Scientist: The target is a DapH/DapD/GlmU-related protein from Bacteroidota: MANSLILAHDHLRSLKLDTHIGSNCLIGVDSIIMPGITIGNHVVVGAGAIVTKNIKSNCIVAGNPAKVIKEGIKLNDKGQLINEII

The starting minibinder is: SPEFEDGLYRVTITDEDGEEFEVEMTGDLLRRKAKLPGVKVVLEDGILKMKTDEGVTFEIERIN

Backbone model:
């Protein structure tokens, strides 16, 4: 999350006390996640997004404010979206 | 368009539902946000603000 470290102090600090981000997330560059927000597992936050609400697991959010634009997603340990084929 | 100087700003962010968050941002981040599509920088009632097309407002105050 190098460029997205703007979470707290370019913009906002990233703190376990104020903001929680689950496993297998991809946080886009220049996104801002407000203090006290919880982001679930397997979430993509689009570049430049402003997150003002908690985000459930397994979705992509984007925009200002961030809104869910896709559900049912998963990421691998490398931050890549996984195609689940039956 | 106003330019943000280098330094720190206290920013009160109000979301589309009126929920407020107080954060610190660098002038560099504010300049990048000001360039995004759908973002306007305005001076309202003597208060420097950024507003997004979808209802987020930043009230911006220089700290140093």
């Amino acid at each position: 999350m190098a460029n997205s470290l703007i979470l707290a102090h370019d913009h906002l600090r990233s703190l376990k006390l104020d903001t929680h981000i689950g496993s297998n997330c991809l946080i886009g560059v220049d996104s801002i996640i407000m203090p006290g927000i919880t982001i679930g597992n397997h979430v993509v936050v689009g570049a430049g997004a402003i997150v003002t609400k908690n985000i459930k697991s397994n979705c992509i959010v984007a925009g200002n404010p961030a809104k869910v634009i896709k559900e049912g997603i998963k990421l691998n340990d490398k931050g890549q979206l996984i195609n689940e084929i039956i | 368009s106003p330019e943000f100087e280098d330094g720190l700003y206290r920013v009160t962010i109000t979301d589309e539902d009126g929920e407020e968050f107080e954060v610190e941002m660098t002038g560099d981040l504010l300049r990048r946000k000001a360039k995004l599509p759908g973002v306007k920088v305005v001076l309202e009632d003597g208060i420097l603000k950024m507003k997004t097309d979808e209802g987020v407002t930043f009230e911006i105050e220089r700290i140093n």

Colleague: All structures and binding outcomes here are computed predictions, not measurements.

Scientist: The binder's E16 rests on the target's P65, and D17 pairs with target K53. What do E16T and D17N do?

Colleague: They are predicted to be very harmful, leaving no reliable pose. Removing two negative charges near target K53 may be the cause.

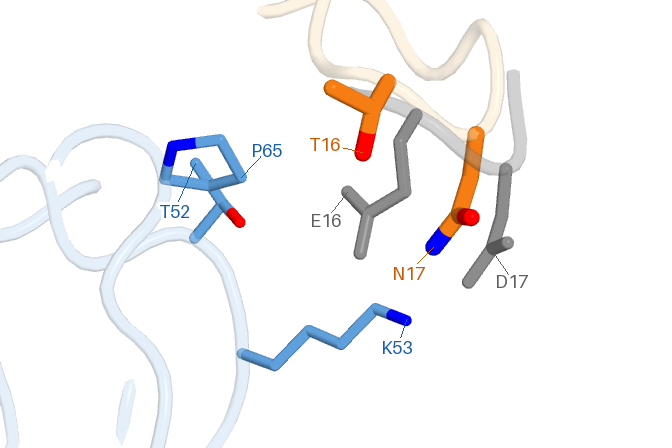
E16T and D17N beside target T52, K53 and P65, with old side chains gray, new ones orange and target residues blue. Each close-up shows one of several predicted models, with close polar atoms joined by dashes; the text counts only contacts that most of the models share.

Scientist: And F21W with L29F? F21 lies against target M34, P35 and T52, and L29 against target I32.

Colleague: This pair is predicted to be helpful and becomes the parent. W21 keeps those partners, while F29 adds target L5 and D30. The pose shifts: binder E20 and E22 make backbone hydrogen bonds to target R13 and H11. Larger rings may fill the interface better, though neither is tested alone.

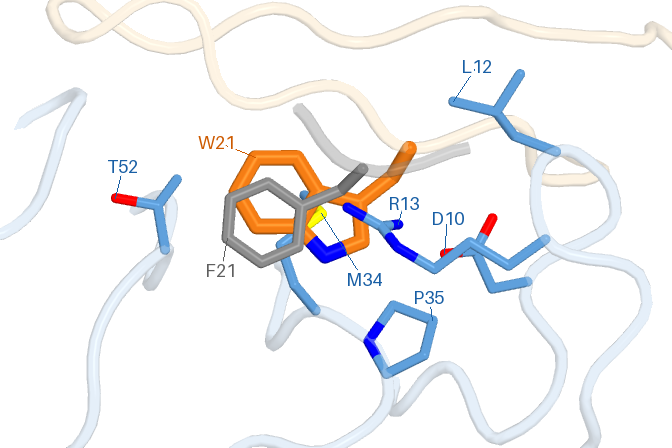
F21W among target M34, P35 and T52.

Scientist: What about D17M, E22L, R32K and E54P? D17 and R32 form salt bridges with target K53 and D30, E22 meets target D10, H11 and L12, and E54 grazes target N64 and P65.

Colleague: Together they are predicted to be very harmful. L22 keeps most of its contacts, but P54 has no steady partner and both bridges vanish, plausibly the larger cost.

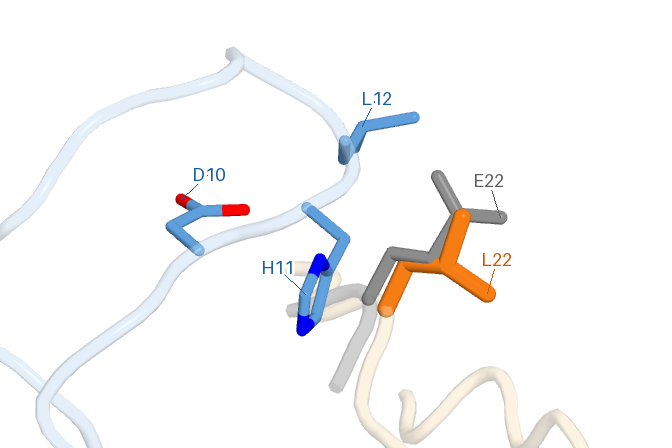
E22L beside target D10, H11 and L12.

Scientist: Take I13Y, V23M, E24F and E54D. I13 touches target M34, V23 target L7 and P35, and E24 hydrogen-bonds to target H11; E54 is peripheral.

Colleague: The prediction is strongly harmful, with no dependable placement. Three bulkier strand residues may crowd the interface.

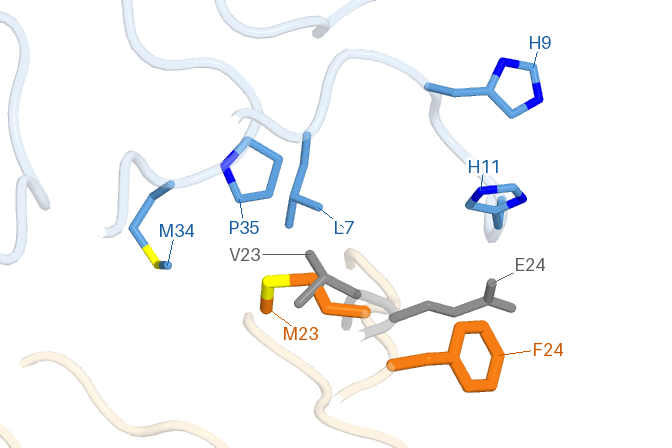
V23M and E24F near target L7, H11 and P35.

Scientist: How do D17W, R32Y, V39Y and F58V fare? D17 and R32 hold those salt bridges, V39 has no stable contact, and F58 covers target I32 and I50.

Colleague: They are predicted to be very harmful, and the pose becomes uncertain. Losing two charge pairs and a hydrophobic ring could explain it.

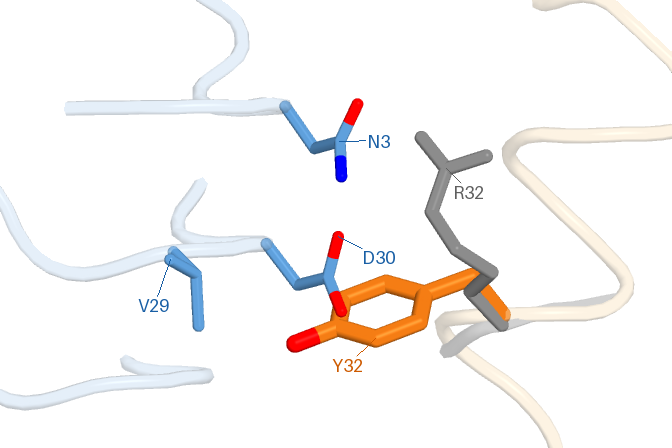
R32Y, overlaid on the parent's pose, near target N3, V29 and D30.

Scientist: Suppose E16H accompanies R32K. E16 now pairs with target K53 and K67, while R32 engages target N3 and D30.

Colleague: That is predicted to be harmful. H16 has no lasting contact and K32 only brushes its partners. Lysine keeps the charge but may lack arginine's reach.

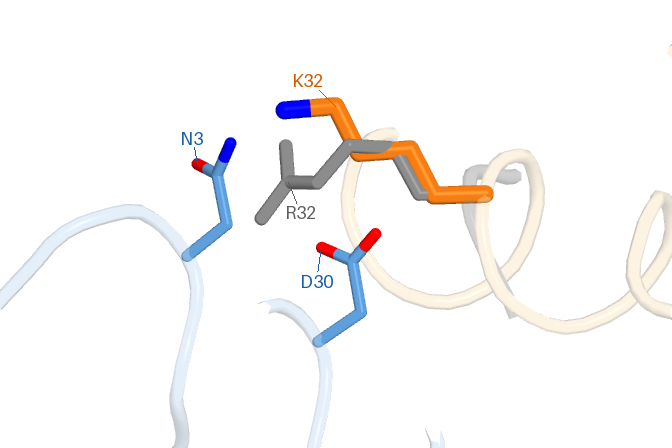
R32K beside target N3 and D30.

Scientist: What of D15P, E22K, L36A and V56E? On the target, D15 meets T52 and K53, E22 residues D10 to L12, L36 touches G48, and V56 contacts I50, N64 and P65.

Colleague: This mutant is predicted to be very harmful and finds no convincing pose. Proline may distort the strand, and E56 would put charge against a largely nonpolar patch.

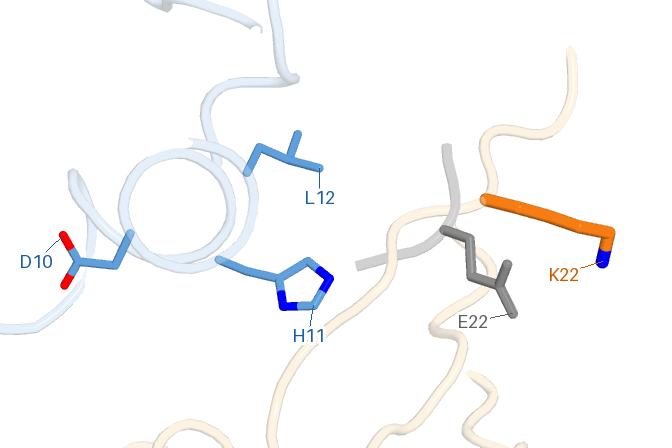
E22K beside target D10, H11 and L12.

Scientist: And W21V with M25V? W21 spans target M34, P35 and T52; M25 touches target L5 and I32.

Colleague: They are predicted to be harmful. V21 loses target T52, and V25 only skims target L5, suggesting that valine is too short.

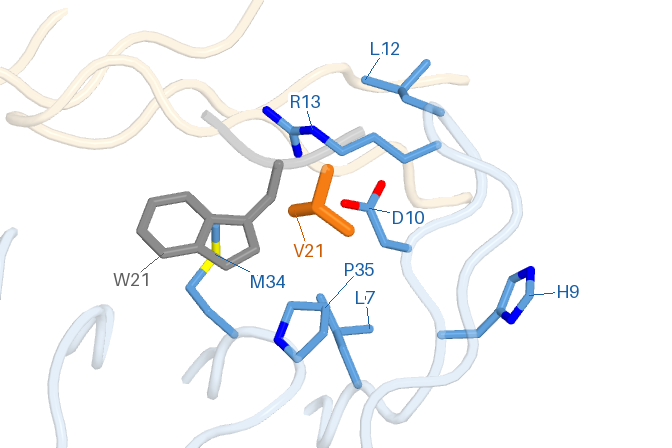
W21V near target M34 and P35.

Scientist: What if W21F, at that same patch, joins V56Y? V56 sits against target I50, N64 and P65.

Colleague: The combination is predicted to be very harmful, with no trustworthy pose. The starting design accommodates F21, so crowding by Y56 is plausible, though unproven.

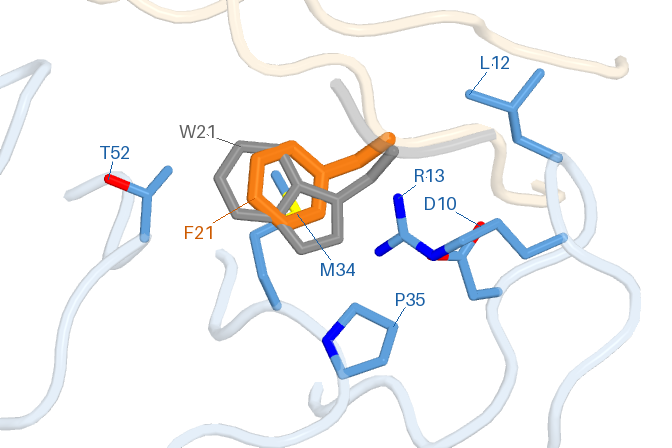
W21F among target M34, P35 and T52.

Scientist: Then W21M with T26E, where T26 has no steady target partner?

Colleague: Very harmful, the prediction says, and the binder's placement is unresolved. Flexible methionine may replace the broad ring poorly, but E26 could contribute.

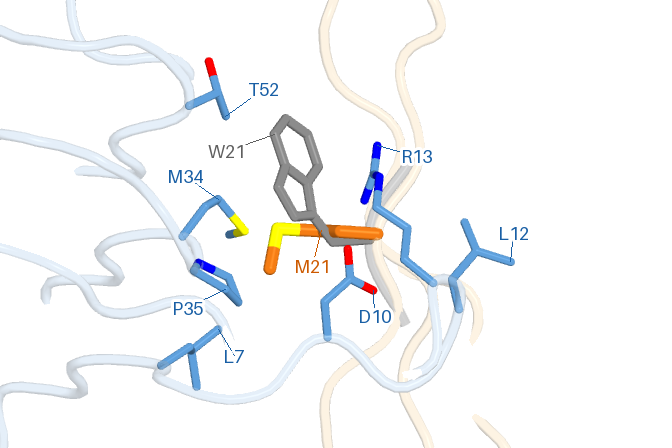
W21M, overlaid on the parent's pose, near target M34, P35 and T52.

Scientist: Consider E16D and E19R. E16 bridges to target K53 and K67, and E19 to target R13.

Colleague: These are predicted to be helpful and enter the parent. D16 keeps both bridges, R19 gives up its bridge and grazes target T52, and binder D15 gains a hydrogen bond to that threonine. The new bond may help, but the contacts don't fully explain the gain.

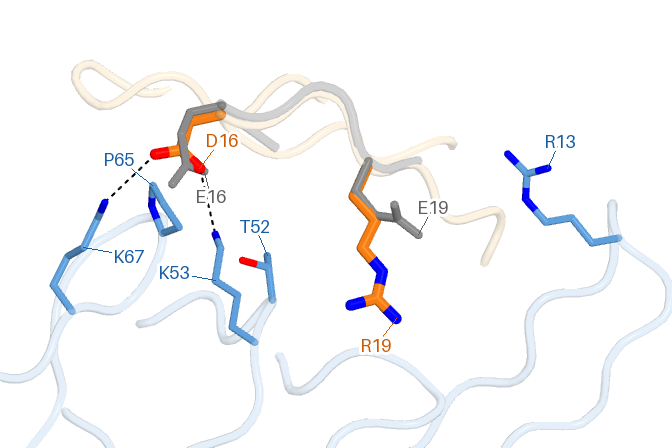
E16D and E19R with target R13, T52, K53 and K67.

Scientist: How about I13R and D15L? I13 leans on target M34, and D15 bonds with target T52 and K53.

Colleague: They are predicted to be very harmful; no clear pose emerges. Both probably mismatch their surroundings, with a charge facing methionine and a hydrocarbon facing polar groups.

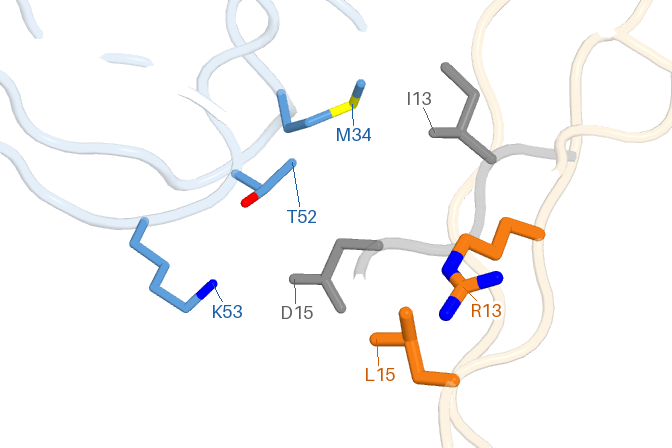
D15L and I13R, overlaid on the parent's pose, near target M34, T52 and K53.

Scientist: And D15N at that spot, with E54Q? E54 now hydrogen-bonds to the backbone of target N64.

Colleague: This pair is predicted to be harmless, about level with the parent, which stays. Both amides keep the hydrogen bonds, although binder positions 15 and 16 lose their bridges to target K53. Those particular bridges seem dispensable here.

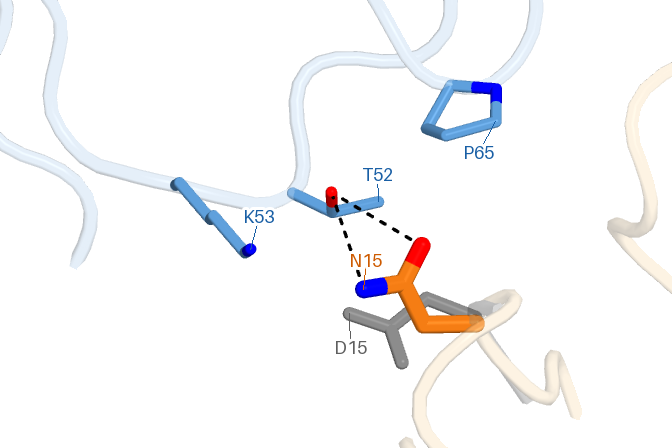
D15N beside target T52, K53 and P65.

Scientist: What about L36S, K40R, E54L and V56L? L36 touches target G48, K40 nothing consistently, E54 target N64, and V56 target I50, N64 and P65.

Colleague: The set is predicted to be helpful and becomes the parent. L54 rests on target N64, L56 keeps all three partners, and S36 and R40 make no steady contact. Binder K33 trades its hydrogen bond with target D30 for one with target N64. The leucines may fit this loop more snugly, but no single mutation can take credit.

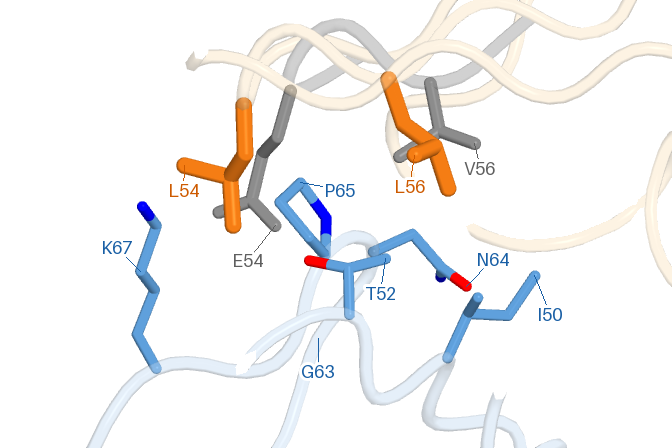
V56L and E54L against target I50, N64 and P65.

Scientist: Take E5P and K33Q. E5 has no regular partner; K33 lies on target I50 and hydrogen-bonds to target G48 and N64.

Colleague: They are predicted to be very harmful. Q33 exchanges those contacts for a bond to the backbone of target D30, perhaps lacking lysine's reach. P5 stays unengaged but might disturb the fold.

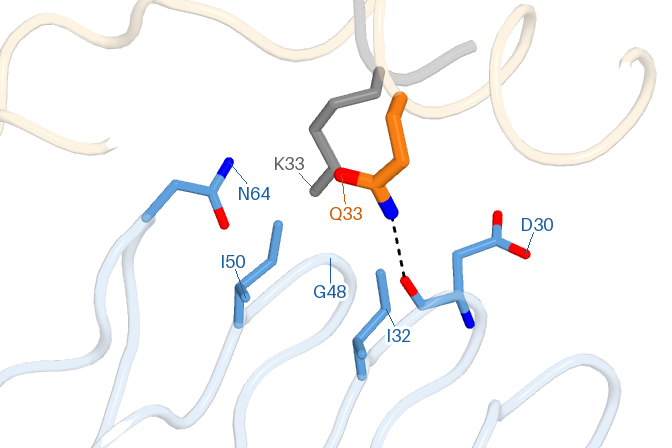
K33Q among target D30, G48, I50 and N64.

Scientist: And L54Y with G55Q? L54 contacts target N64, while G55 skims target N64 and P65.

Colleague: The predicted effect is harmful. Y54 only brushes that loop, and Q55 holds no contact. The ring may fit poorly, or the binder's turn may need glycine's flexibility.

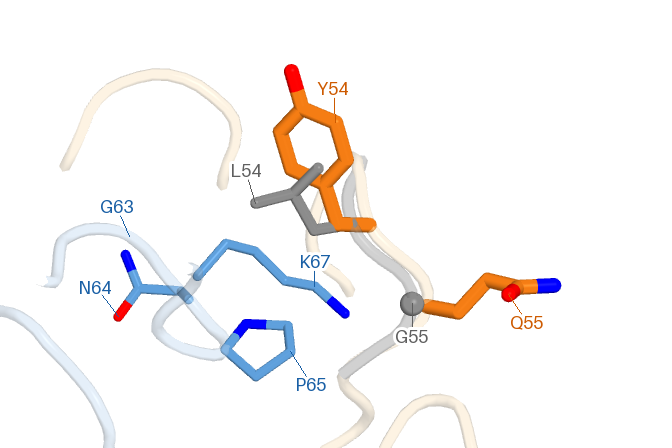
L54Y and G55Q near target N64 and P65.

Scientist: What of W21M, F29K, L54E and L56V? W21 now also hydrogen-bonds to target P35's backbone, F29 covers target D30 and I32, and both leucines meet target N64.

Colleague: This mutant is predicted to be very harmful. The pose shifts, M21 lacks the hydrogen bond, and V56 makes only glancing contact. K29 bridges to target D10 and D30, and E54 to target K67, but these gains apparently cannot offset the lost packing and polar contacts.

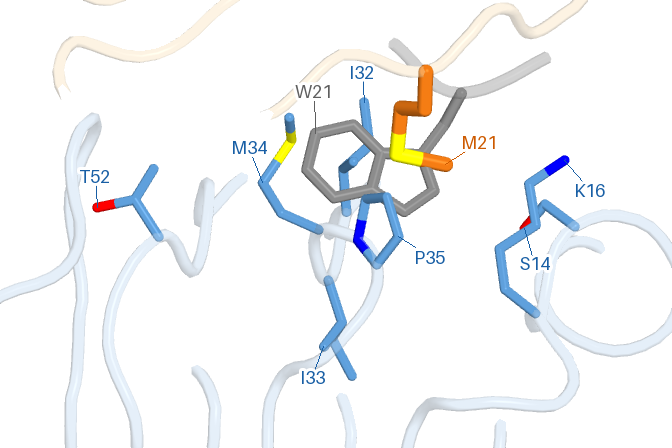
W21M among target K16, I32, M34 and P35.

Scientist: Suppose K33Q comes with T52S. Binder K33 and T52 both hydrogen-bond to target N64.

Colleague: That is predicted to be harmful. S52 preserves its contacts while Q33 again turns to target D30, so losing lysine is the likelier cause.

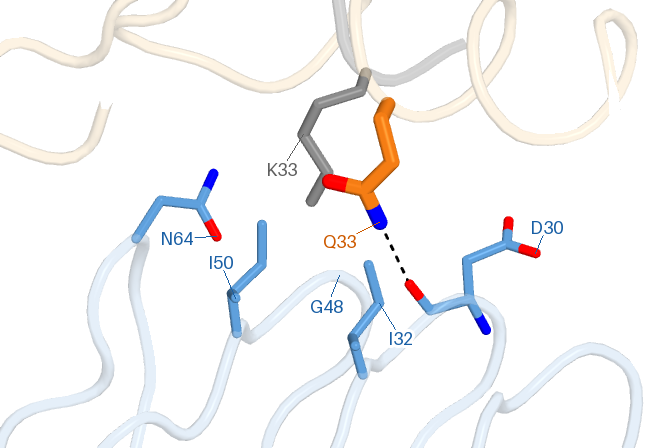
K33Q near target D30, G48 and N64.

Scientist: And R19E with K33Q? R19 grazes target I37 and T52, and K33 holds target G48, I50 and N64.

Colleague: These too are predicted to be harmful. E19 finds no steady partner, and Q33 makes the same switch. The pattern implicates K33Q, although it never appears alone.

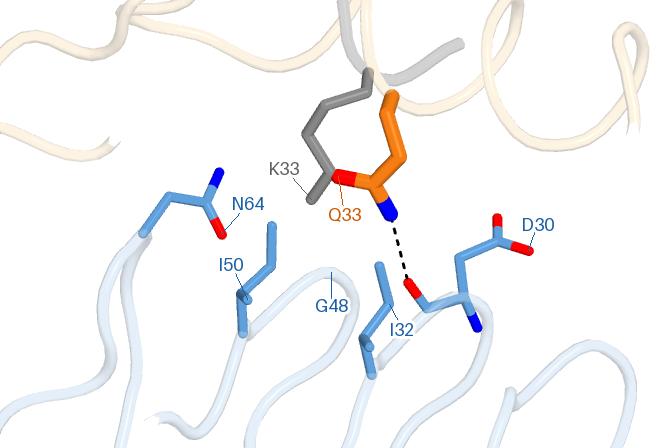
K33Q beside target D30, I50 and N64.

Scientist: Which design comes out best overall?

Colleague: The one carrying E16D, E19R, F21W, L29F, L36S, K40R, E54L and V56L. It is predicted to be far better than the start, with a confidently modelled interface: SPEFEDGLYRVTITDDDGREWEVEMTGDFLRRKAKSPGVRVVLEDGILKMKTDLGLTFEIERIN

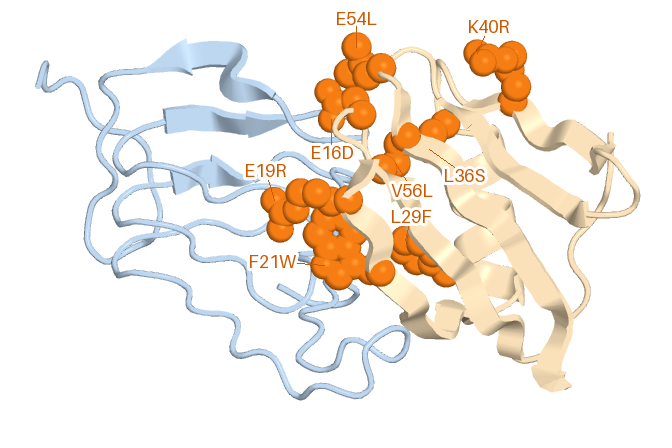
The final complex, with the target pale blue, the binder pale orange and side chains that differ from the start as orange spheres.

Scientist: So what does this target want from a binder?

Colleague: The predictions favor hydrophobic packing edged with polar contacts. Binder I13 and W21 cover target M34, with the tryptophan also reaching target P35 and T52. Aromatic F29 and F58 sit on target I32 and I50 respectively, and leucines at 54 and 56 suit the target's N64 loop.

Around these, they favor lysine at binder 33 for target G48 and N64, arginine at 32 for target D30, a hydrogen-bonding side chain at 15 for target T52, and acids at 16 and 17 for the target's nearby lysines.

They disfavor shrinking binder W21, shortening K33, stripping the acidic loop, or placing charge or tyrosine at 13 or 56. Because the mutations all come in combinations, each preference remains an inference.